# Editing a nanobody against a RidA family protein

The starting design is a 126-residue nanobody modelled against a mostly helical surface of a RidA family protein from Anaerotruncus. All structures and binding effects described here are computed, and none is measured.

Target sequence: MEKIATNNAPAAVGPYCQAIKSNGFIFVSGQLPIDTGSGKLLEGSIADQTDCIMNNISEILREAGSGLHKIVKTTILAKDLTKFQEINEAYGRFFKGTPPARACCQVAELPKNAELEIEVICEA

Starting nanobody: DVQLVESGGGLVQAGGSLRVSCAASGRTDRIYITGWFRQAPGKEREFVAAIIKQRGITYYADSVKGRFTISRDSAKNTVYLQMNSLKPEDTAVYYCAATRIYIDEEDLRPGEFDYWGQGTQVTVSS

Predicted structure:
Amino acid sequence: MEKIATNNAPAAVGPYCQAIKSNGFIFVSGQLPIDTGSGKLLEGSIADQTDCIMNNISEILREAGSGLHKIVKTTILAKDLTKFQEINEAYGRFFKGTPPARACCQVAELPKNAELEIEVICEA
Amino acid sequence: DVQLVESGGGLVQAGGSLRVSCAASGRTDRIYITGWFRQAPGKEREFVAAIIKQRGITYYADSVKGRFTISRDSAKNTVYLQMNSLKPEDTAVYYCAATRIYIDEEDLRPGEFDYWGQGTQVTVSS
């Protein structure tokens, strides 16, 4: 079991790693739309937030020796699924071939009162 | 909205050097990759170099590796392309471009970039 950490994505600020590599898979902790430079939640549209999250995920996967094209499962947690189509459009731009398996659900609350959180499982 | 403005183009003799600049303004916090493309007369726009915001990771076209260096001044929201050992075949309009999202190196093509500058002419005389 190998811990993955990079300064190019939001730091882990609690009892979790940015990601764990184990048994041929990489398990990436749920990412909030945090701008790495400021350390704050990104102000912007849900599309901007989706871009931010997916860019953060790509940095973590690159540190792990992998990439977005190896993601096999995505879970999207959103405060407001009336924005689902906008999330889909932004999210889809990150995949050129077969998109990963996916679940999406509306949640009552996310850390830091965020509007969106995405986690992924990726092949090593 | 993001605006990109190139500067520093000009005429230079073969073997010489030139630095072009790309200043970004507007919602520059949305920029993830900034890159340079060039278009010679009668040719398609081709990739030259790119830099990723987070790490300063750089990519170069094979034709310019070892001669060109892309760099970033985050305080000025400016990306530079230092072009050394210039050849007549480097003559082109150089365009700055940017995108909001991660793009794999093999997919760094004009269609993947969201924002474009107007271009700056670089002419290398023999």

Numbering is sequential along each chain, not by an antibody scheme. In the binder's CDR1 loop, Arg27 and Arg30 form salt bridges with target Asp48, while Tyr32 meets target Asn55 and Glu59. CDR2 lies against target Asn8 and Arg62. In CDR3, Arg100, Glu112 and Asp114 pair with target Asp51, Lys96 and Arg93 respectively, Ile101 rests against target Asp51, Arg93 and Phe94, and Tyr102 meets target Asn55 and Ser58.

Each candidate edits the parent, the best design so far.

## Gln54Lys and Thr99Val

What happens with lysine in CDR2 and valine in CDR3?

Result: The calculation favors the pair, which becomes the parent. Gln54 simply rests against target Asn8, whereas lysine hydrogen-bonds to that residue's backbone and to target Asn56, and reaches the acidic Glu59. Binder Arg55 gains a salt bridge to Glu59 too. Position 99 only grazes target Arg93 either way, but neither edit is tested alone.

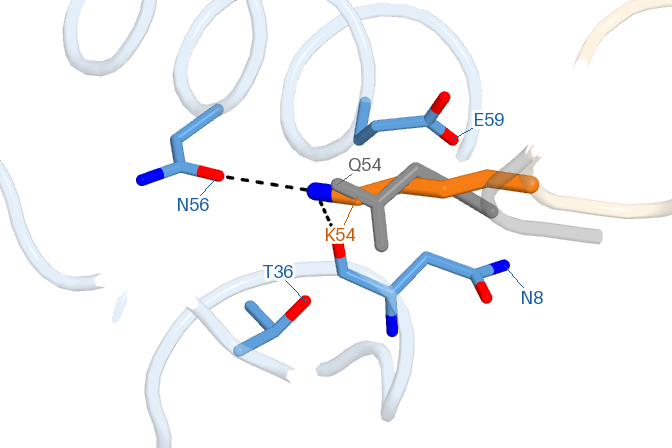
Gln54Lys near target Asn8, Thr36, Asn56 and Glu59, with the old side chain gray, the new orange and the target blue. Dashes in these pictures mark polar contacts in a single prediction; a bond that most other predictions lack is treated as absent in the text.

## Tyr59Glu

Does glutamate suit this CDR2 position?

Result: The edit is predicted to be harmful and is dropped. Binder Tyr59 hydrogen-bonds to target Arg62. Glutamate, despite its complementary charge, finds no steady partner, perhaps because it is shorter. Binder Arg55 also loses its salt bridge to target Glu63.

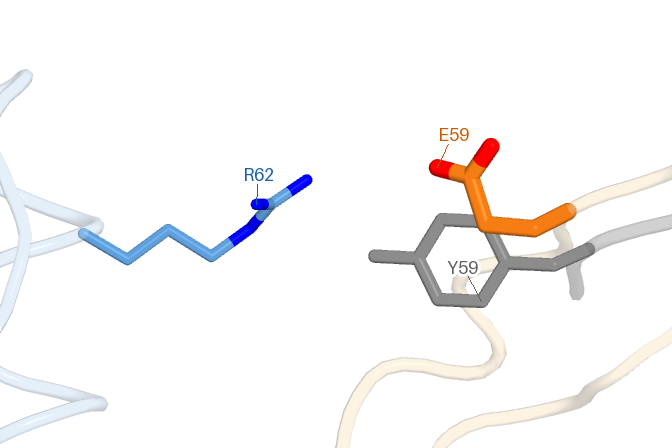
Tyr59Glu beside target Arg62.

## Tyr32Lys and Ile101Val

What about lysine in CDR1 with a smaller branched residue in CDR3?

Result: This candidate is strongly disfavored by the calculation, so the parent stays. The edits alter both the ring against target Asn55 and Glu59 and the hydrophobic side chain against Asp51, Arg93 and Phe94. No reliable pose emerges, and the blame cannot be divided.

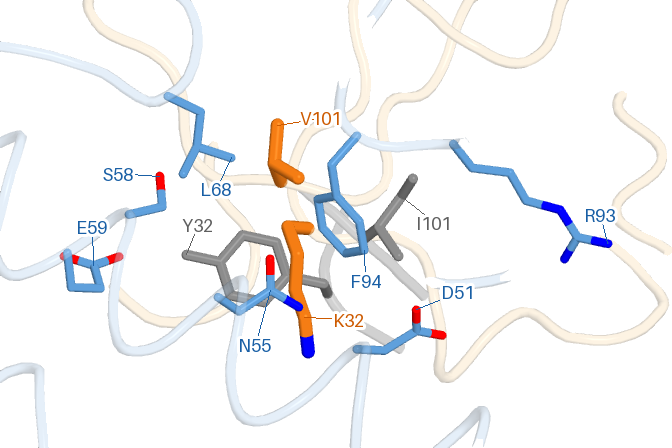
Tyr32Lys and Ile101Val with target Asp51, Asn55, Glu59, Arg93 and Phe94.

## Tyr59Pro

How does proline fare at CDR2 position 59?

Result: The calculation disfavors it, and Tyr59 remains. Like glutamate, proline gives up the hydrogen bond to target Arg62, and binder Arg55 again loses target Glu63. Tyrosine may help organize this edge of the interface.

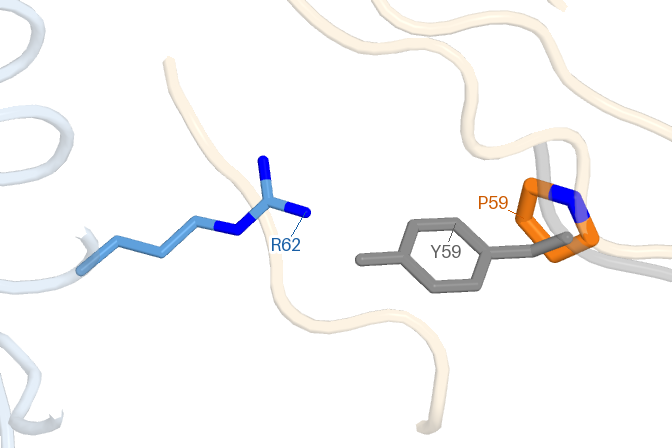
Tyr59Pro beside target Arg62.

## Arg30Ile

What if this CDR1 arginine becomes isoleucine?

Result: The change is predicted to be harmless but no improvement, and is not kept. The salt bridge to target Asp48 disappears with nothing in its place, suggesting that it contributes little.

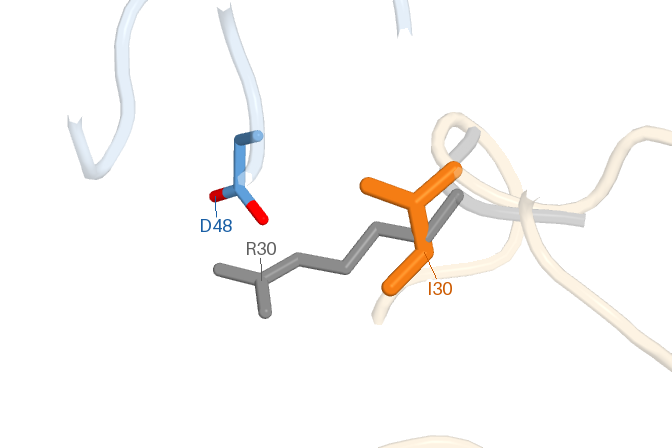
Arg30Ile beside target Asp48.

## Arg55His

What does histidine do in place of this CDR2 arginine?

Result: Histidine is predicted to be helpful and is carried forward. Arginine forms salt bridges with target Glu59 and Glu63 but sits close to the positive Arg62. The largely neutral histidine hydrogen-bonds to Glu59 and still lies against Arg62, plausibly relieving repulsion. The gain comes even though binder Tyr59 loses its bond to Arg62.

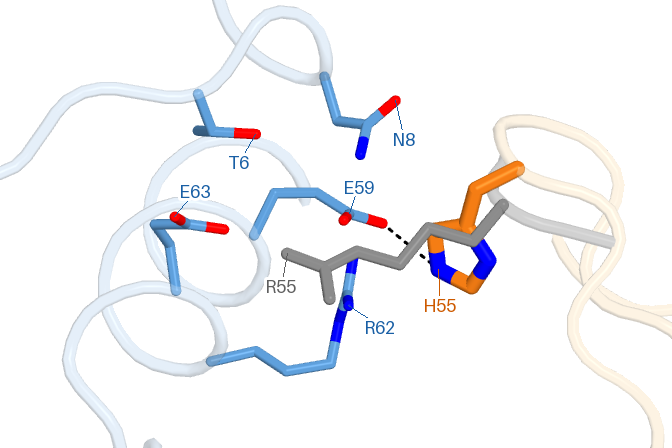
Arg55His among target Asn8, Glu59, Arg62 and Glu63.

## Arg30Leu

How does leucine compare with arginine in CDR1?

Result: Favored by the calculation, Leu30 joins the parent. Nonpolar contact with target Asp48 replaces the salt bridge. Binder Arg27 gains a hydrogen bond to the target's Glu43 backbone, and Tyr32 gains one to target Ser58. Leucine's shape may fit better than isoleucine's, although the two are tried in different parents.

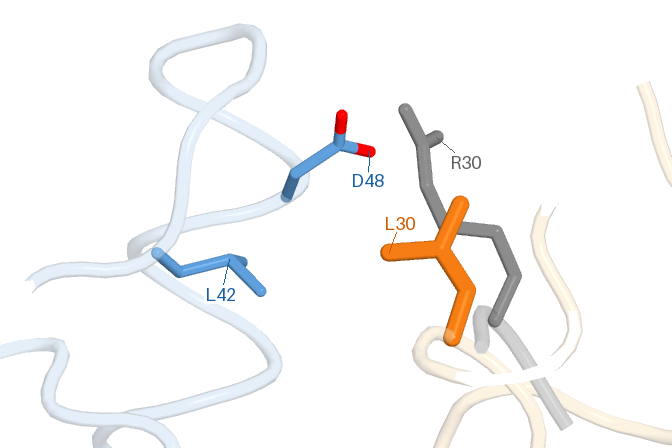
Arg30Leu near target Leu42 and Asp48.

## Ile101Gly

What follows from removing this CDR3 side chain?

Result: The edit is predicted to be very harmful, and isoleucine stays. Glycine abandons the close fit against target Asp51, Arg93 and Phe94, only brushing Asn55 and Phe94. It probably leaves a gap and loosens the loop.

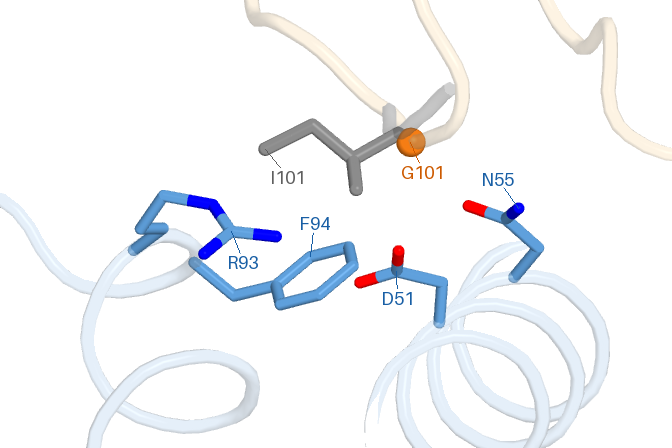
Ile101Gly with target Asp51, Asn55, Arg93 and Phe94.

## Arg100Trp

Can tryptophan stand in for this CDR3 arginine?

Result: The calculation strongly disfavors the swap, which is discarded. In the parent, Arg100 bridges target Asp48 and Asp51 while its backbone bonds to Asn55. Tryptophan yields no dependable pose, presumably because a bulky, neutral ring cannot satisfy those acids.

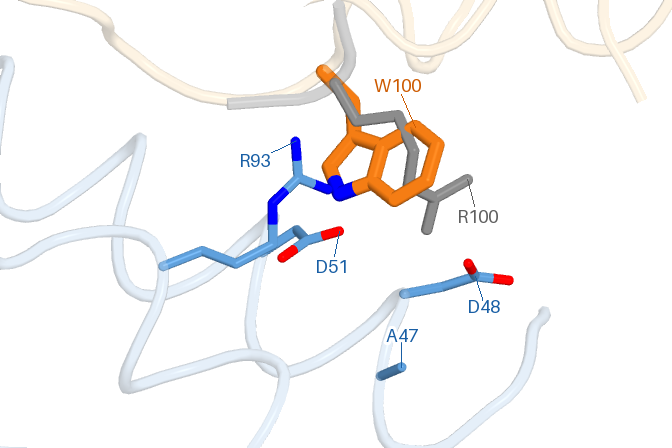
Arg100Trp laid onto the parent's pose, near target Ala47, Asp48, Asp51 and Arg93.

## Lys54Gln and Leu108Phe

What if CDR2 regains glutamine while CDR3 takes a phenylalanine?

Result: Together they are predicted to be helpful, and both are kept. Glutamine retains lysine's hydrogen bonds to the target's Asn8 backbone and Asn56, though not Thr36, so these need no positive charge. Binder His55 now also lies against target Glu59. Neither residue at 108 steadily touches the target, and the contacts do not reveal which edit helps.

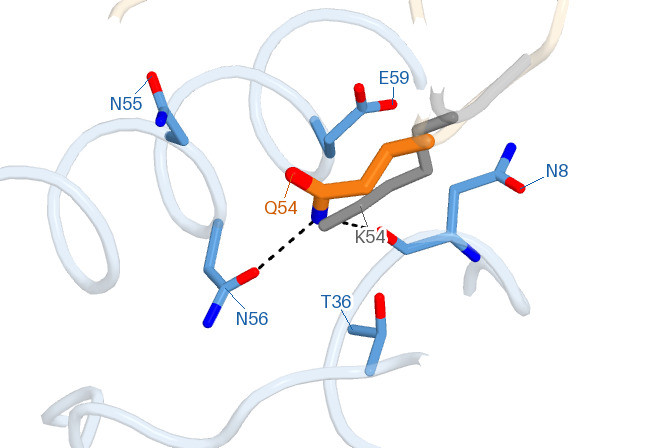
Lys54Gln among target Asn8, Thr36, Asn56 and Glu59.

## Ile57Gly

What happens when CDR2 loses this side chain?

Result: Glycine is favored by the calculation and enters the parent. Isoleucine's contact with target Arg62 goes, while binder Tyr32 settles against target Glu59. Extra room or flexibility may let the loops seat better.

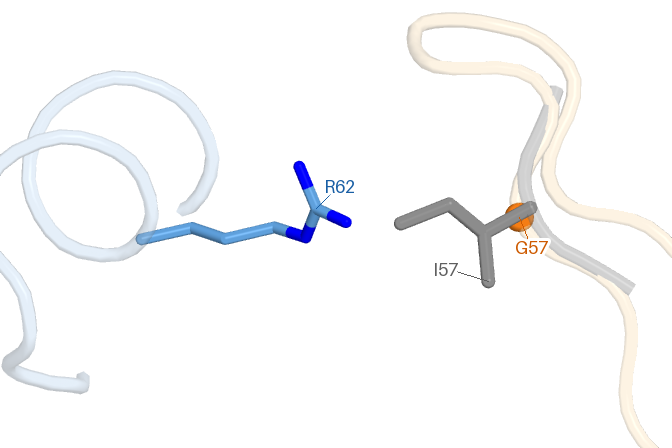
Ile57Gly beside target Arg62.

## Glu112Ala

How does alanine do in place of this CDR3 glutamate?

Result: The calculation sees essentially no difference, and the parent is unchanged. The salt bridge to target Lys96 is lost, but binder Asp107 forms one instead, which may compensate.

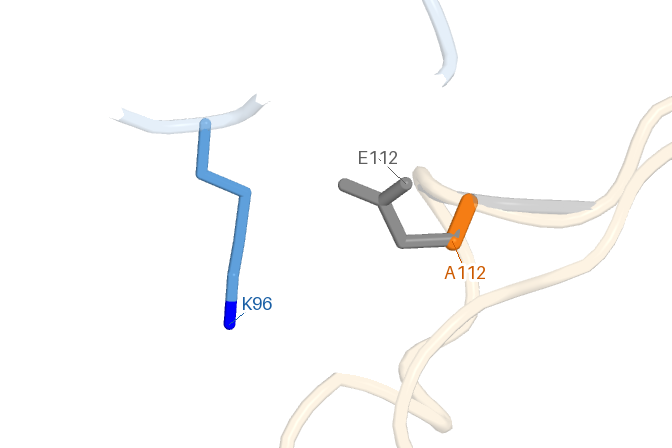
Glu112Ala beside target Lys96.

## Asp107Pro and Asp114Ala

What if these CDR3 aspartates become proline and alanine?

Result: Predicted to be very harmful, the pair is set aside. Asp107 only skims target Lys96, while Asp114 forms a salt bridge with target Arg93. Both contacts vanish, and binder Tyr32 and Tyr102 lose touch with target Ser58. The missing bridge, a loop distorted by proline, or both could be responsible.

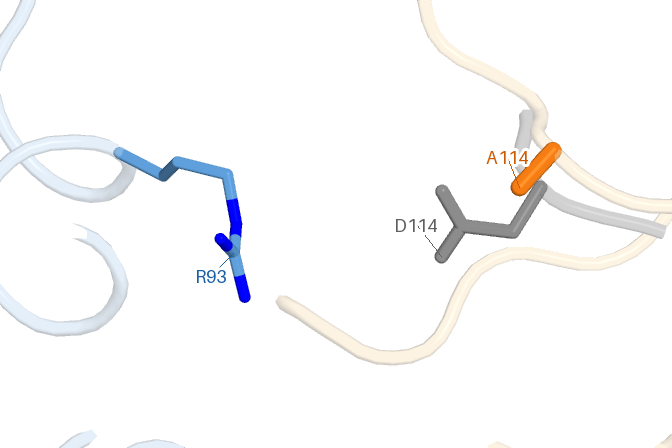
Asp114Ala beside target Arg93.

## Arg27Leu

Does leucine suit CDR1 position 27?

Result: It is strongly disfavored by the calculation, so Arg27 remains. Arginine hydrogen-bonds to the backbone of Glu43 in a target loop. Leucine's side chain cannot donate that bond and makes no lasting contact, probably freeing this end of CDR1.

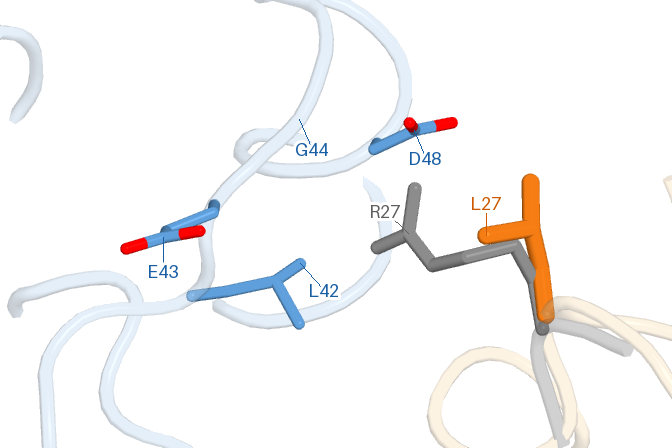
Arg27Leu near target Leu42, Glu43, Gly44 and Asp48.

## Ile101Val and Tyr102Asn

How do smaller residues fare at these adjacent CDR3 positions?

Result: The calculation disfavors the combination, and neither edit is kept. Valine keeps isoleucine's target partners. Asparagine preserves the backbone bond to target Asn55 and hydrogen-bonds to Ser58, but loses tyrosine's contact with Leu68, while binder Tyr32 loses its Ser58 bond. Reduced nonpolar contact from either edit could explain the decline.

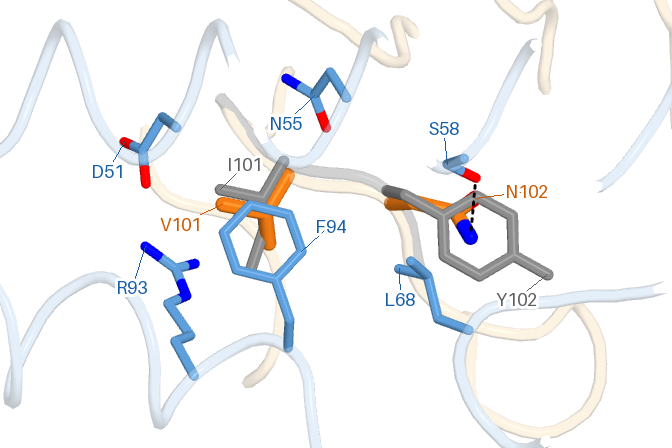
Ile101Val and Tyr102Asn with target Asp51, Ser58, Leu68, Arg93 and Phe94.

## Tyr32Asp

What does aspartate do at this CDR1 position?

Result: The edit is predicted to be very harmful and is dropped. Tyrosine covers target Asn55 and Glu59 and hydrogen-bonds to Ser58 and Glu59. With aspartate, no trustworthy pose is found. Charge repulsion may contribute, but the candidate containing Lys32 also loses its pose, which points toward the missing tyrosine.

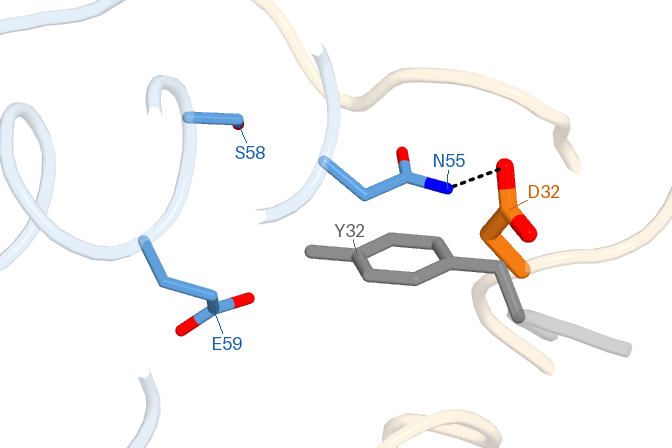
Tyr32Asp near target Asn55, Ser58 and Glu59.

## The best design

The best design carries Arg30Leu, Arg55His, Ile57Gly, Thr99Val and Leu108Phe, with position 54 back at glutamine. The calculation strongly favors it over the start and models its interface confidently.

Final nanobody: DVQLVESGGGLVQAGGSLRVSCAASGRTDLIYITGWFRQAPGKEREFVAAIIKQHGGTYYADSVKGRFTISRDSAKNTVYLQMNSLKPEDTAVYYCAAVRIYIDEEDFRPGEFDYWGQGTQVTVSS

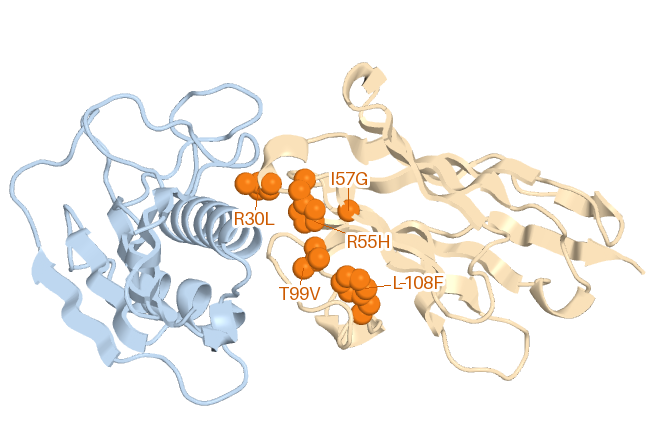
The final complex, with the target pale blue, the binder pale orange and side chains that differ from the start as orange spheres.

## What this target wants

The predictions favor a core of binder Tyr32 across target Asn55, Ser58 and Glu59, positive Arg100 against Asp48 and Asp51, and hydrophobic Ile101 beside Phe94. Arg27 appears to secure the target's Glu43 loop. Keeping Tyr102 and Asp114 also looks prudent, though each is changed only alongside another edit.

Around that core, the calculation prefers leucine at binder position 30, histidine at 55, glycine at 57 and tyrosine at 59, and accepts a hydrogen-bond donor at 54. Glu112 seems dispensable with Asp107 available. The predictions argue against putting charge at 32, a bulky neutral ring at 100, glycine at 101 or leucine at 27, and against crowding target Arg62 with another arginine.